The site on this DUF1476 domain-containing protein from Rhizobiaceae poses a problem of mixed chemistry. Its helices expose a patch of phenylalanine, alanine and valine side chains, bordered by both acids and bases. A binder has to shield the greasy surface from water while leaving the nearby charges either solvated or suitably paired.

Target sequence: MTALKKRAQALENQFARQAEIQFKARVRGSKMVGRWAAYTMGLDDVEAYARTVAVKQVVEPHRLLEQLRQDFSSAGVAVSDADIDSRIHQFIEQATDEIFAGQ

Starting design, a 93-residue minibinder: DDDEEEYIREAIPQLVRILKVALRKNKDDPEMAEKLEDLEEMLKRVRKNSSRPSSKEWREIIEKFYEELIDIFDEADDDEDEEEEEFEEEDDD

Here is the predicted structure of the unmutated complex.
């Protein structure tokens, strides 16, 4: 009667929850990256910068490290590519774990 | 670049999926639901009319959608970093 409909709806709900969780984790993690970078550069509006990092991460994740390197260089702050890369992975993984734990 | 265009094009299904969850979670907030419905309608038009957009056009459209979603989730979020769980009318002048 409705068994097939219930199963299909359960699968759709699962896919949708997964997509939302992944998006929240990317945003949360990249904002952590952005706050770290903003504090390191001494920026006044930490949250505004963190938002730009989150946008960059979700739109062009493969270019986030390059953007951070450029921003650090423009601010006259020396941060190695290895440190930038490590922070990106650390915070996004941490945010993913936090979101999944809360779900 | 063709790789970037494909990456951006793959983002559309994810945006559709995220919007559907956000609409369901915010159905009791009329203002938020209206914003999300507007985004959903705009996204449907983009999918329907975009037979061959340039990768630059796709990137700008996707970026705008992600920016709106990030802001919407910040407005509806339950957690911290909003650091203003109180009235600012303080200062009693």
């Amino acid at each position: 009667m409705t068994a097939l409909k219930k199963r299909a709806q359960a699968l759709e709900n699962q896919f949708a929850r997964q997509a939302e969780i992944q998006f929240k984790a990317r945003v949360r993690g990249s904002k952590m990256v952005g706050r770290w970078a903003a504090y390191t550069m001494g920026l006044d509006d930490v949250e505004a910068y963190a938002r730009t990092v989150a946008v960059k991460q979700v739109v062009e994740p493969h270019r986030l490290l390059e953007q951070l390197r450029q921003d650090f260089s423009s601010a006259g702050v020396a941060v190695s590519d290895a440190d930038i890369d490590s922070r990106i992975h650390q915070f996004i993984e941490q945010a993913t774990d936090e979101i999944f734990a809360g779900q | 670049d063709d790789d970037e265009e494909e990456y951006i094009r793959e983002a559309i299904p994810q945006l559709v999926r995220i919007l559907k969850v956000a609409l369901r979670k915010n159905k009791d907030d009329p203002e938020m639901a209206e914003k999300l419905e507007d985004l959903e309608e705009m996204l449907k038009r983009v999918r329907k009319n975009s037979s061959r957009p340039s990768s630059k056009e796709w990137r700008e459209i996707i970026e705008k959608f992600y920016e709106e979603l990030i802001d919407i989730f910040d407005e509806a979020d339950d957690d911290e970093d909003e650091e203003e769980e109180e009235f600012e009318e303080e200062d009693d002048d």

All structures and binding outcomes here are inferred by computation, and none has been measured.

At the start, binder helix 1 lays R17, I18 and V21 along the target stretch from F15 to F23. Binder helix 3 brings Y66, L69, I70 and F73 against a surface formed by target F23, V27, A54, V55, V58 and V59. Each round mutates the running best, initially this design, and is compared with it.

## Round 1: E67K

Binder E67, in helix 3, rests against target V55, and lysine reverses its charge. The mutant is expected to be a stronger binder and becomes the running best.

K67 keeps the V55 contact, while an unfavorable approach between binder E4 and target E60 disappears elsewhere. Lysine's longer hydrocarbon stem may suit a valine neighbor, and the very acidic binder may benefit from carrying less negative charge.

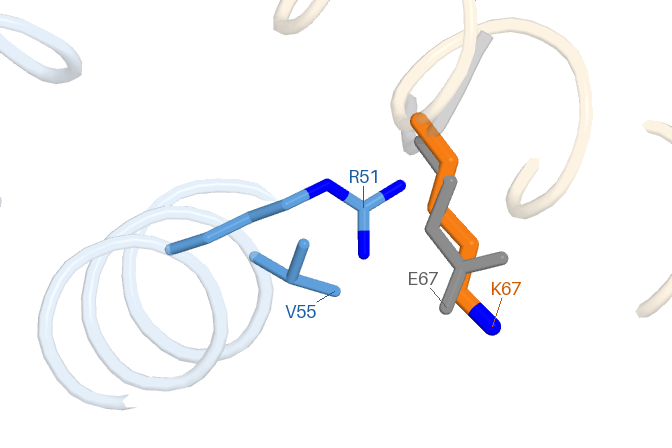
E67K beside target R51 and V55, with the old side chain gray, the new one orange and target residues blue. Throughout, dashed lines are the polar contacts of just the one model drawn; only those that persist from model to model count as bonds in the text.

## Round 2: Y7M and F87Y

In the current model, binder Y7 in helix 1 only grazes target V59, and loop residue F87 has no lasting partner. The pair comes out behind in the prediction and is dropped.

Neither replacement settles against the target, and a hydrogen bond from binder K20 to target N13 is lost. Removing the ring near the interface is a plausible cause, but the mutations cannot be judged separately.

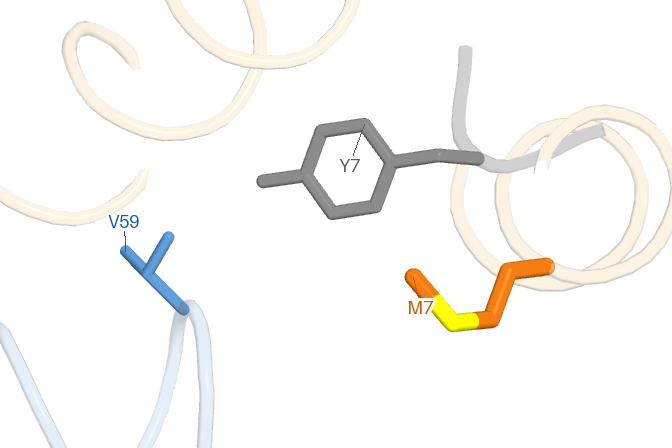
Binder Y7M, shown with target V59.

## Round 3: Q14F and D77E

Binder Q14, in helix 1, brushes target A19, while D77 in helix 3 makes no consistent contact. Together, the mutations are expected to hurt, so the running best stands.

F14 lies against target A19 and F23, E77 forms a salt bridge with target R28, and binder F73 reaches target E20. However, binder K20 again loses its bond to target N13. New contacts need not repay what is disturbed in making them.

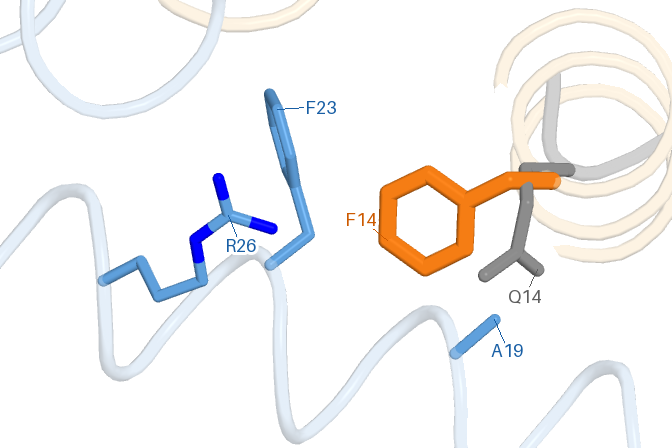
Binder Q14F with target A19, F23 and R26.

## Round 4: Q14F

Phenylalanine now replaces binder Q14, with its light touch on target A19, as the sole change. By the model, this design is less likely to bind, and it is set aside.

The ring meets target A19, Q22 and F23, and the bond between binder K20 and target N13 is absent. Q14F is therefore unfavorable even without D77E. Perhaps a rigid, nonpolar group here alters how helix 1 sits.

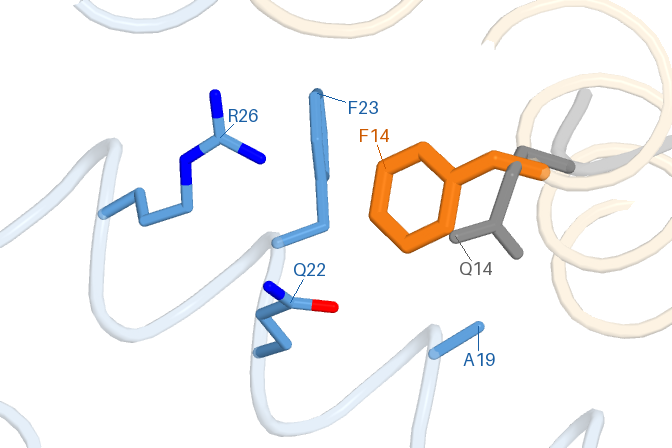
Binder Q14F among target A19, Q22, F23 and R26.

## Round 5: E4D and D91E

Neither binder E4, in helix 1, nor D91, in the tail, engages the target at this stage. The prediction is essentially unchanged by swapping these acids, and neither mutation is kept.

The new residues also stay free of the target. Each preserves the charge and differs by a single methylene group, which probably gives the interface little to respond to.

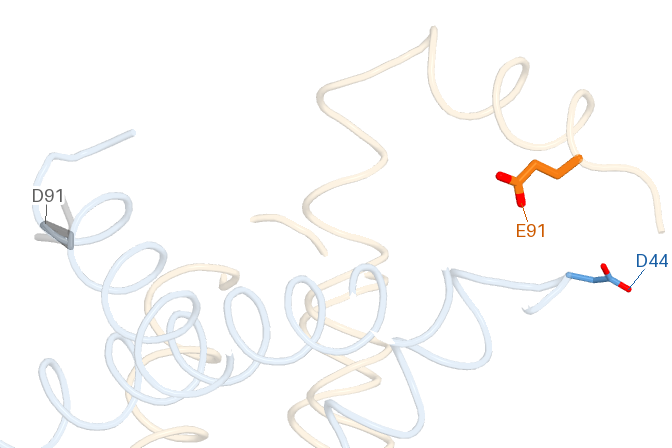
Binder D91E with target D44, the old binder superimposed on the new pose.

## Round 6: A11S and R24K

Binder A11 and R24 both lie in helix 1 without a regular target partner. This design comes out ahead in the prediction, and both mutations are carried forward with K67.

S11 and K24 form no persistent contacts themselves, but binder Y7 now leans on target P61. A subtle repositioning of the helix could explain the gain, though neither mutation can be credited individually.

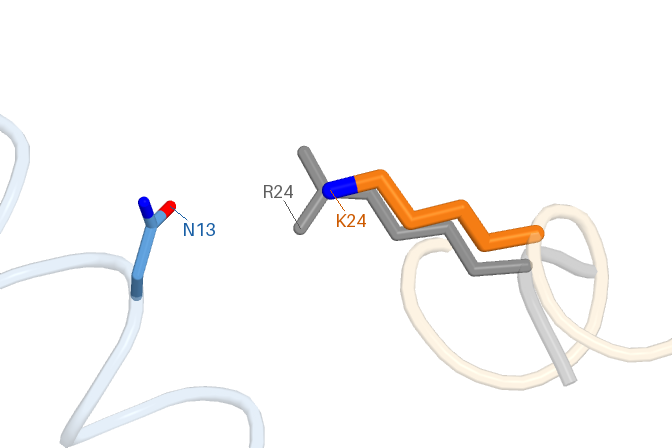
Binder R24K, shown with target N13.

## Round 7: I62L and Y66V

In binder helix 3, I62 has no stable target contact, whereas Y66 spans target F23, V58 and V59. The double mutant is expected to be a weaker binder and is discarded.

L62 reaches target V59, and V66 touches target V55, V58 and V59 but not F23. Binder K67 and F73 gain contacts with target R51 and E20, respectively. The likeliest cost is that valine cannot bridge the target's helices as the tyrosine ring does, although I62L may contribute.

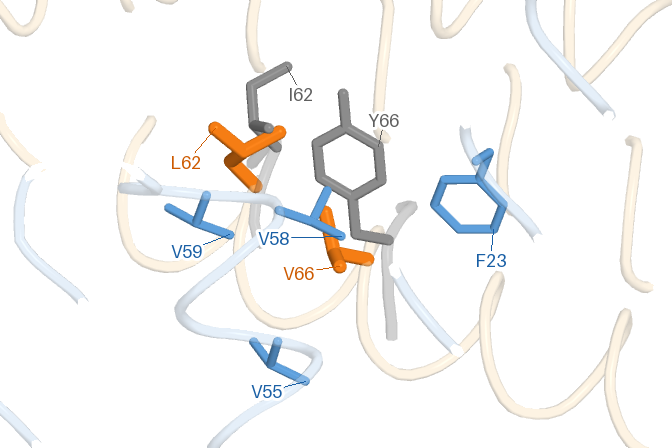
Binder Y66V and I62L against target F23, V55, V58 and V59.

## Round 8: Y7R and Q14F

In the running best, binder Y7 hydrogen-bonds to target R26 and the backbone of V58, and sits against P61. Binder Q14 still skims target A19. The model rates the combination less likely to bind, and it goes no further.

R7 manages only a glancing contact with target H62, while F14 meets target A19 and F23. Losing the tyrosine's interactions looks costly, but Q14F was unfavorable by itself earlier, so the blame may be shared.

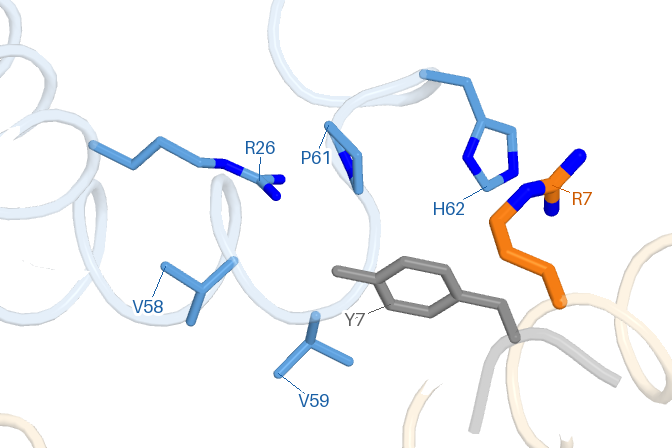
Binder Y7R with target R26, V58, V59, P61 and H62.

## Round 9: R17P and I70V

Binder R17, in helix 1, forms a salt bridge with target E12 and stretches across F15, A16 and A19. Binder I70, in helix 3, covers target V27, A54 and V55. The mutant falls far behind in the prediction and is rejected.

P17 retains target A16 and A19 but gives up E12 and F15. V70 keeps the isoleucine's partners and adds target V58. Binder F73 and D74 gain contacts with target E20 and K31, respectively, while binder Y7 loses its bond to the V58 backbone. Proline is the main suspect, since it removes the charge and lacks the amide hydrogen a helix needs, but its effect is not isolated.

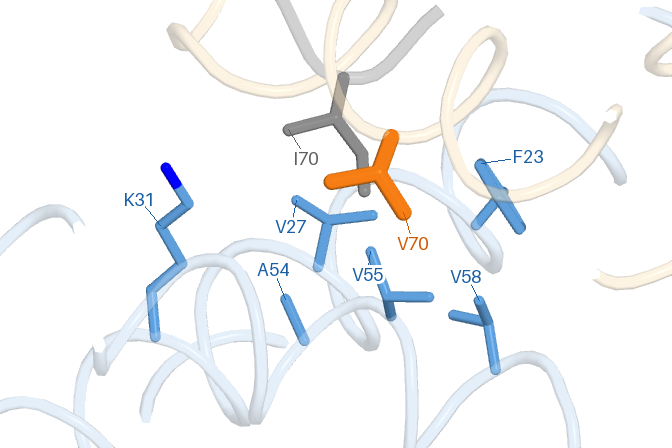
Binder I70V with target F23, V27, K31, A54, V55 and V58.

## Round 10: Y7R

Arginine alone replaces binder Y7, the partner of target R26, V58 and P61. The change is expected to hurt, and tyrosine stays.

R7 merely brushes target H62, and a new contact between binder F73 and target E20 evidently does not compensate. Tyrosine seems to fit because its ring can rest on proline while holding a hydroxyl in place for hydrogen bonding.

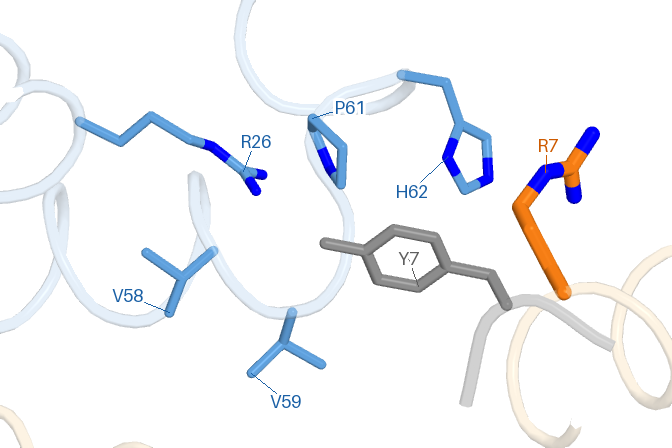
Binder Y7R near target R26, V58, V59, P61 and H62.

## Round 11: Y7V and E86L

Binder Y7, with the same links to target R26, V58 and P61, becomes valine. Binder loop residue E86, which grazes target Q103, becomes leucine. A weaker binder is predicted, and both mutations are left behind.

Neither new side chain holds on to the target. Valine is nonpolar but short and has no hydroxyl, so the result fits a need for tyrosine's reach and bonding, though E86L could play a part.

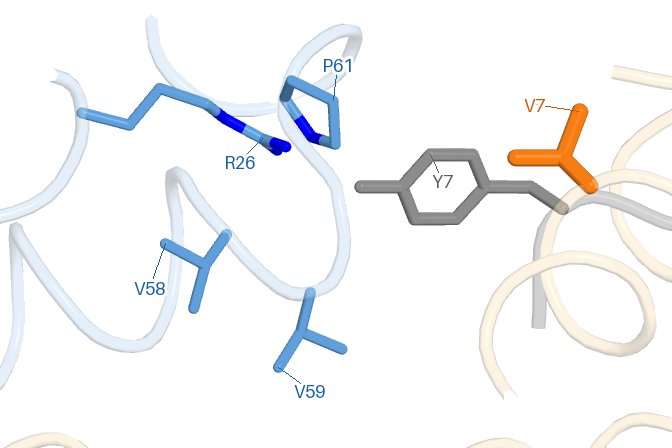
Binder Y7V with target R26, V58, V59 and P61.

## Round 12: E4N and Q14I

Binder E4 now has mixed surroundings, lying near the like-charged target E60 while forming a salt bridge with target R63. Binder Q14 lightly meets target A19. With both mutated, binding is less likely by the model, and the running best is retained.

N4 contacts target E60 without the repulsion but forfeits the salt bridge, and I14 still only skims A19. Binder R17 loses target F15, and binder V21 loses target E20. Either the missing charge pair or a loosened helix 1 could be responsible.

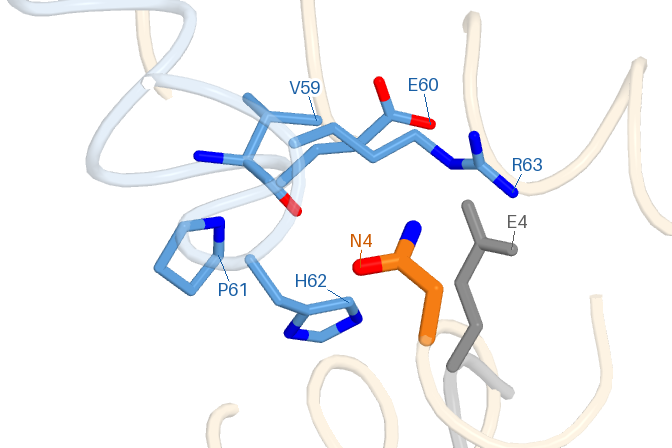
Binder E4N beside target V59, E60, P61, H62 and R63.

## Round 13: I18F

Binder I18, in helix 1, nestles among target A19, E20 and F23. Enlarging it to phenylalanine is expected to hurt greatly, and the mutation is not adopted.

F18 has the same partners, so the contacts alone do not explain the drop. A broad, flat ring may fit poorly in a space that suits isoleucine.

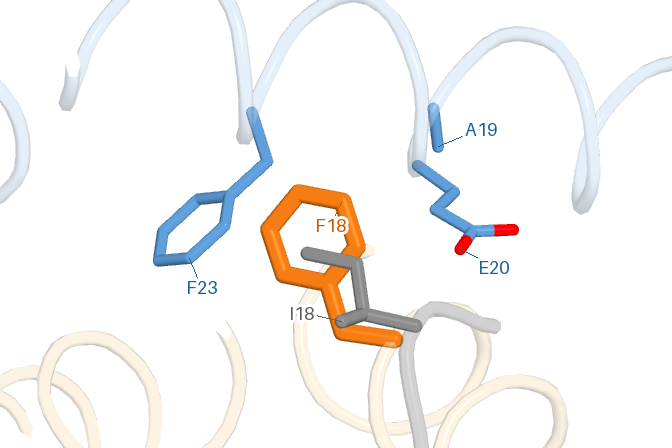
Binder I18F against target A19, E20 and F23.

## Round 14: I18A

The same binder isoleucine, seated on target A19, E20 and F23, is trimmed to alanine. This design is expected to be a much weaker binder, so I18 remains.

A18 keeps only a faint contact with target A19, probably leaving a gap. Taken with the phenylalanine result, this suggests that the position demands a particular size and shape as well as nonpolar character.

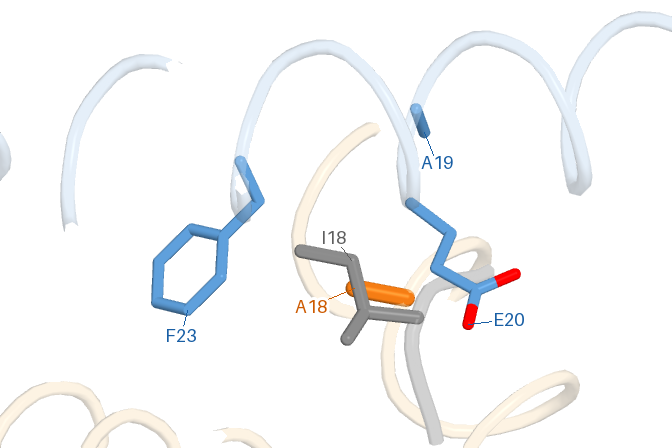
Binder I18A with target A19, E20 and F23.

## Round 15: E86H

Histidine replaces binder E86, the loop residue in marginal contact with target Q103. The two designs come out about level in the prediction, and the running best is unchanged.

H86 finds no lasting partner, which suggests that the glutamate's contact contributes little.

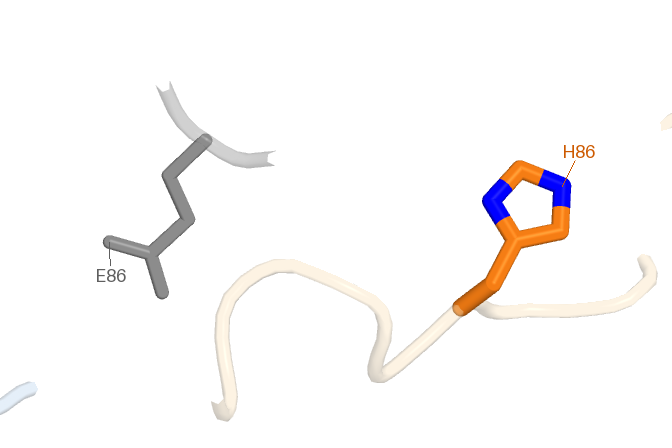
Binder E86H, with the old binder overlaid on the new pose and no target residue near enough to draw.

## Round 16: D1S and D91E

Binder D1 and D91 lie in loops at opposite ends of the chain, both disengaged from the target. The mutant is more likely to bind, by the model, and becomes the running best.

S1 and E91 are equally disengaged, so contacts offer no explanation. D1S removes a negative charge, and D91E appeared earlier in a pair with no clear effect, but neither is tested alone.

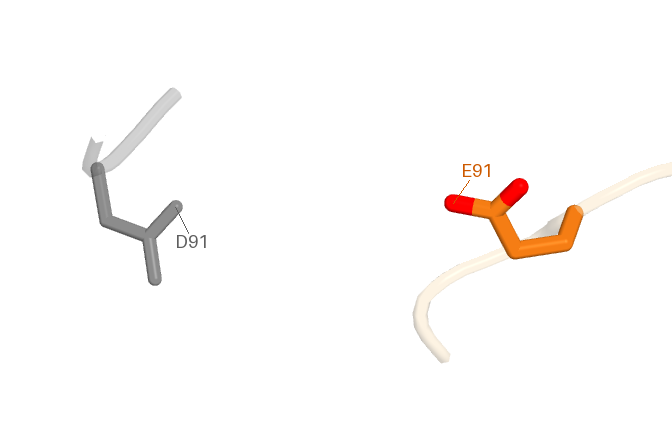
Binder D91E, with the old binder overlaid on the new pose and no target residue within drawing range.

## The resulting design

The best design overall comes from round 16 and carries D1S, A11S, R24K, E67K and D91E. It comes out far ahead of the start in the prediction, and its interface is modelled with confidence.

Final sequence: SDDEEEYIRESIPQLVRILKVALKKNKDDPEMAEKLEDLEEMLKRVRKNSSRPSSKEWREIIEKFYKELIDIFDEADDDEDEEEEEFEEEEDD

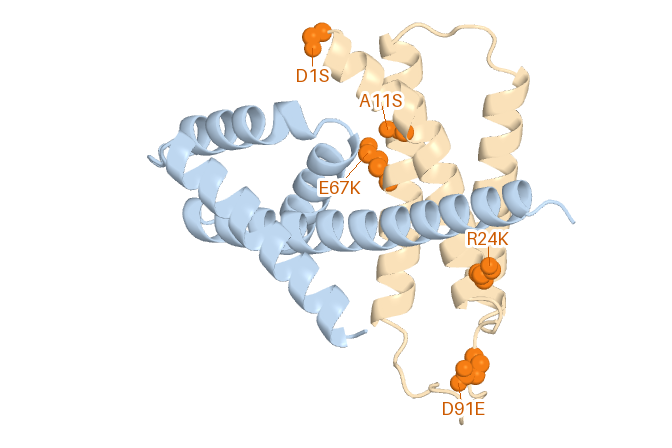
The whole final complex, with the target pale blue, the binder pale orange and side chains that differ from the start as orange spheres.

## What this target wants

On binder helix 1, the predictions favor a medium-sized, branched isoleucine at 18, facing target A19, E20 and F23. They also favor tyrosine at 7, for its ring against target P61 and its hydrogen bonds to R26 and the V58 backbone. Paired mutations support, less directly, arginine at 17 and an aromatic side chain at 66 in helix 3. Binder V21, L69, I70 and F73 complete the nonpolar face, and lysine is preferred to glutamate at 67.

Around that face, the model pairs opposite charges: binder E4 with target R63, R17 with E12, K25 with E20, R59 with E60, D71 with R51, and D74 with K31. Most of these pairs are untested by mutation.

The predictions argue against greatly enlarging or shrinking binder I18, replacing Y7 or putting phenylalanine at 14, and probably against proline within helix 1. They favor preserving the central fit while adjusting the periphery, where most of the retained mutations lie.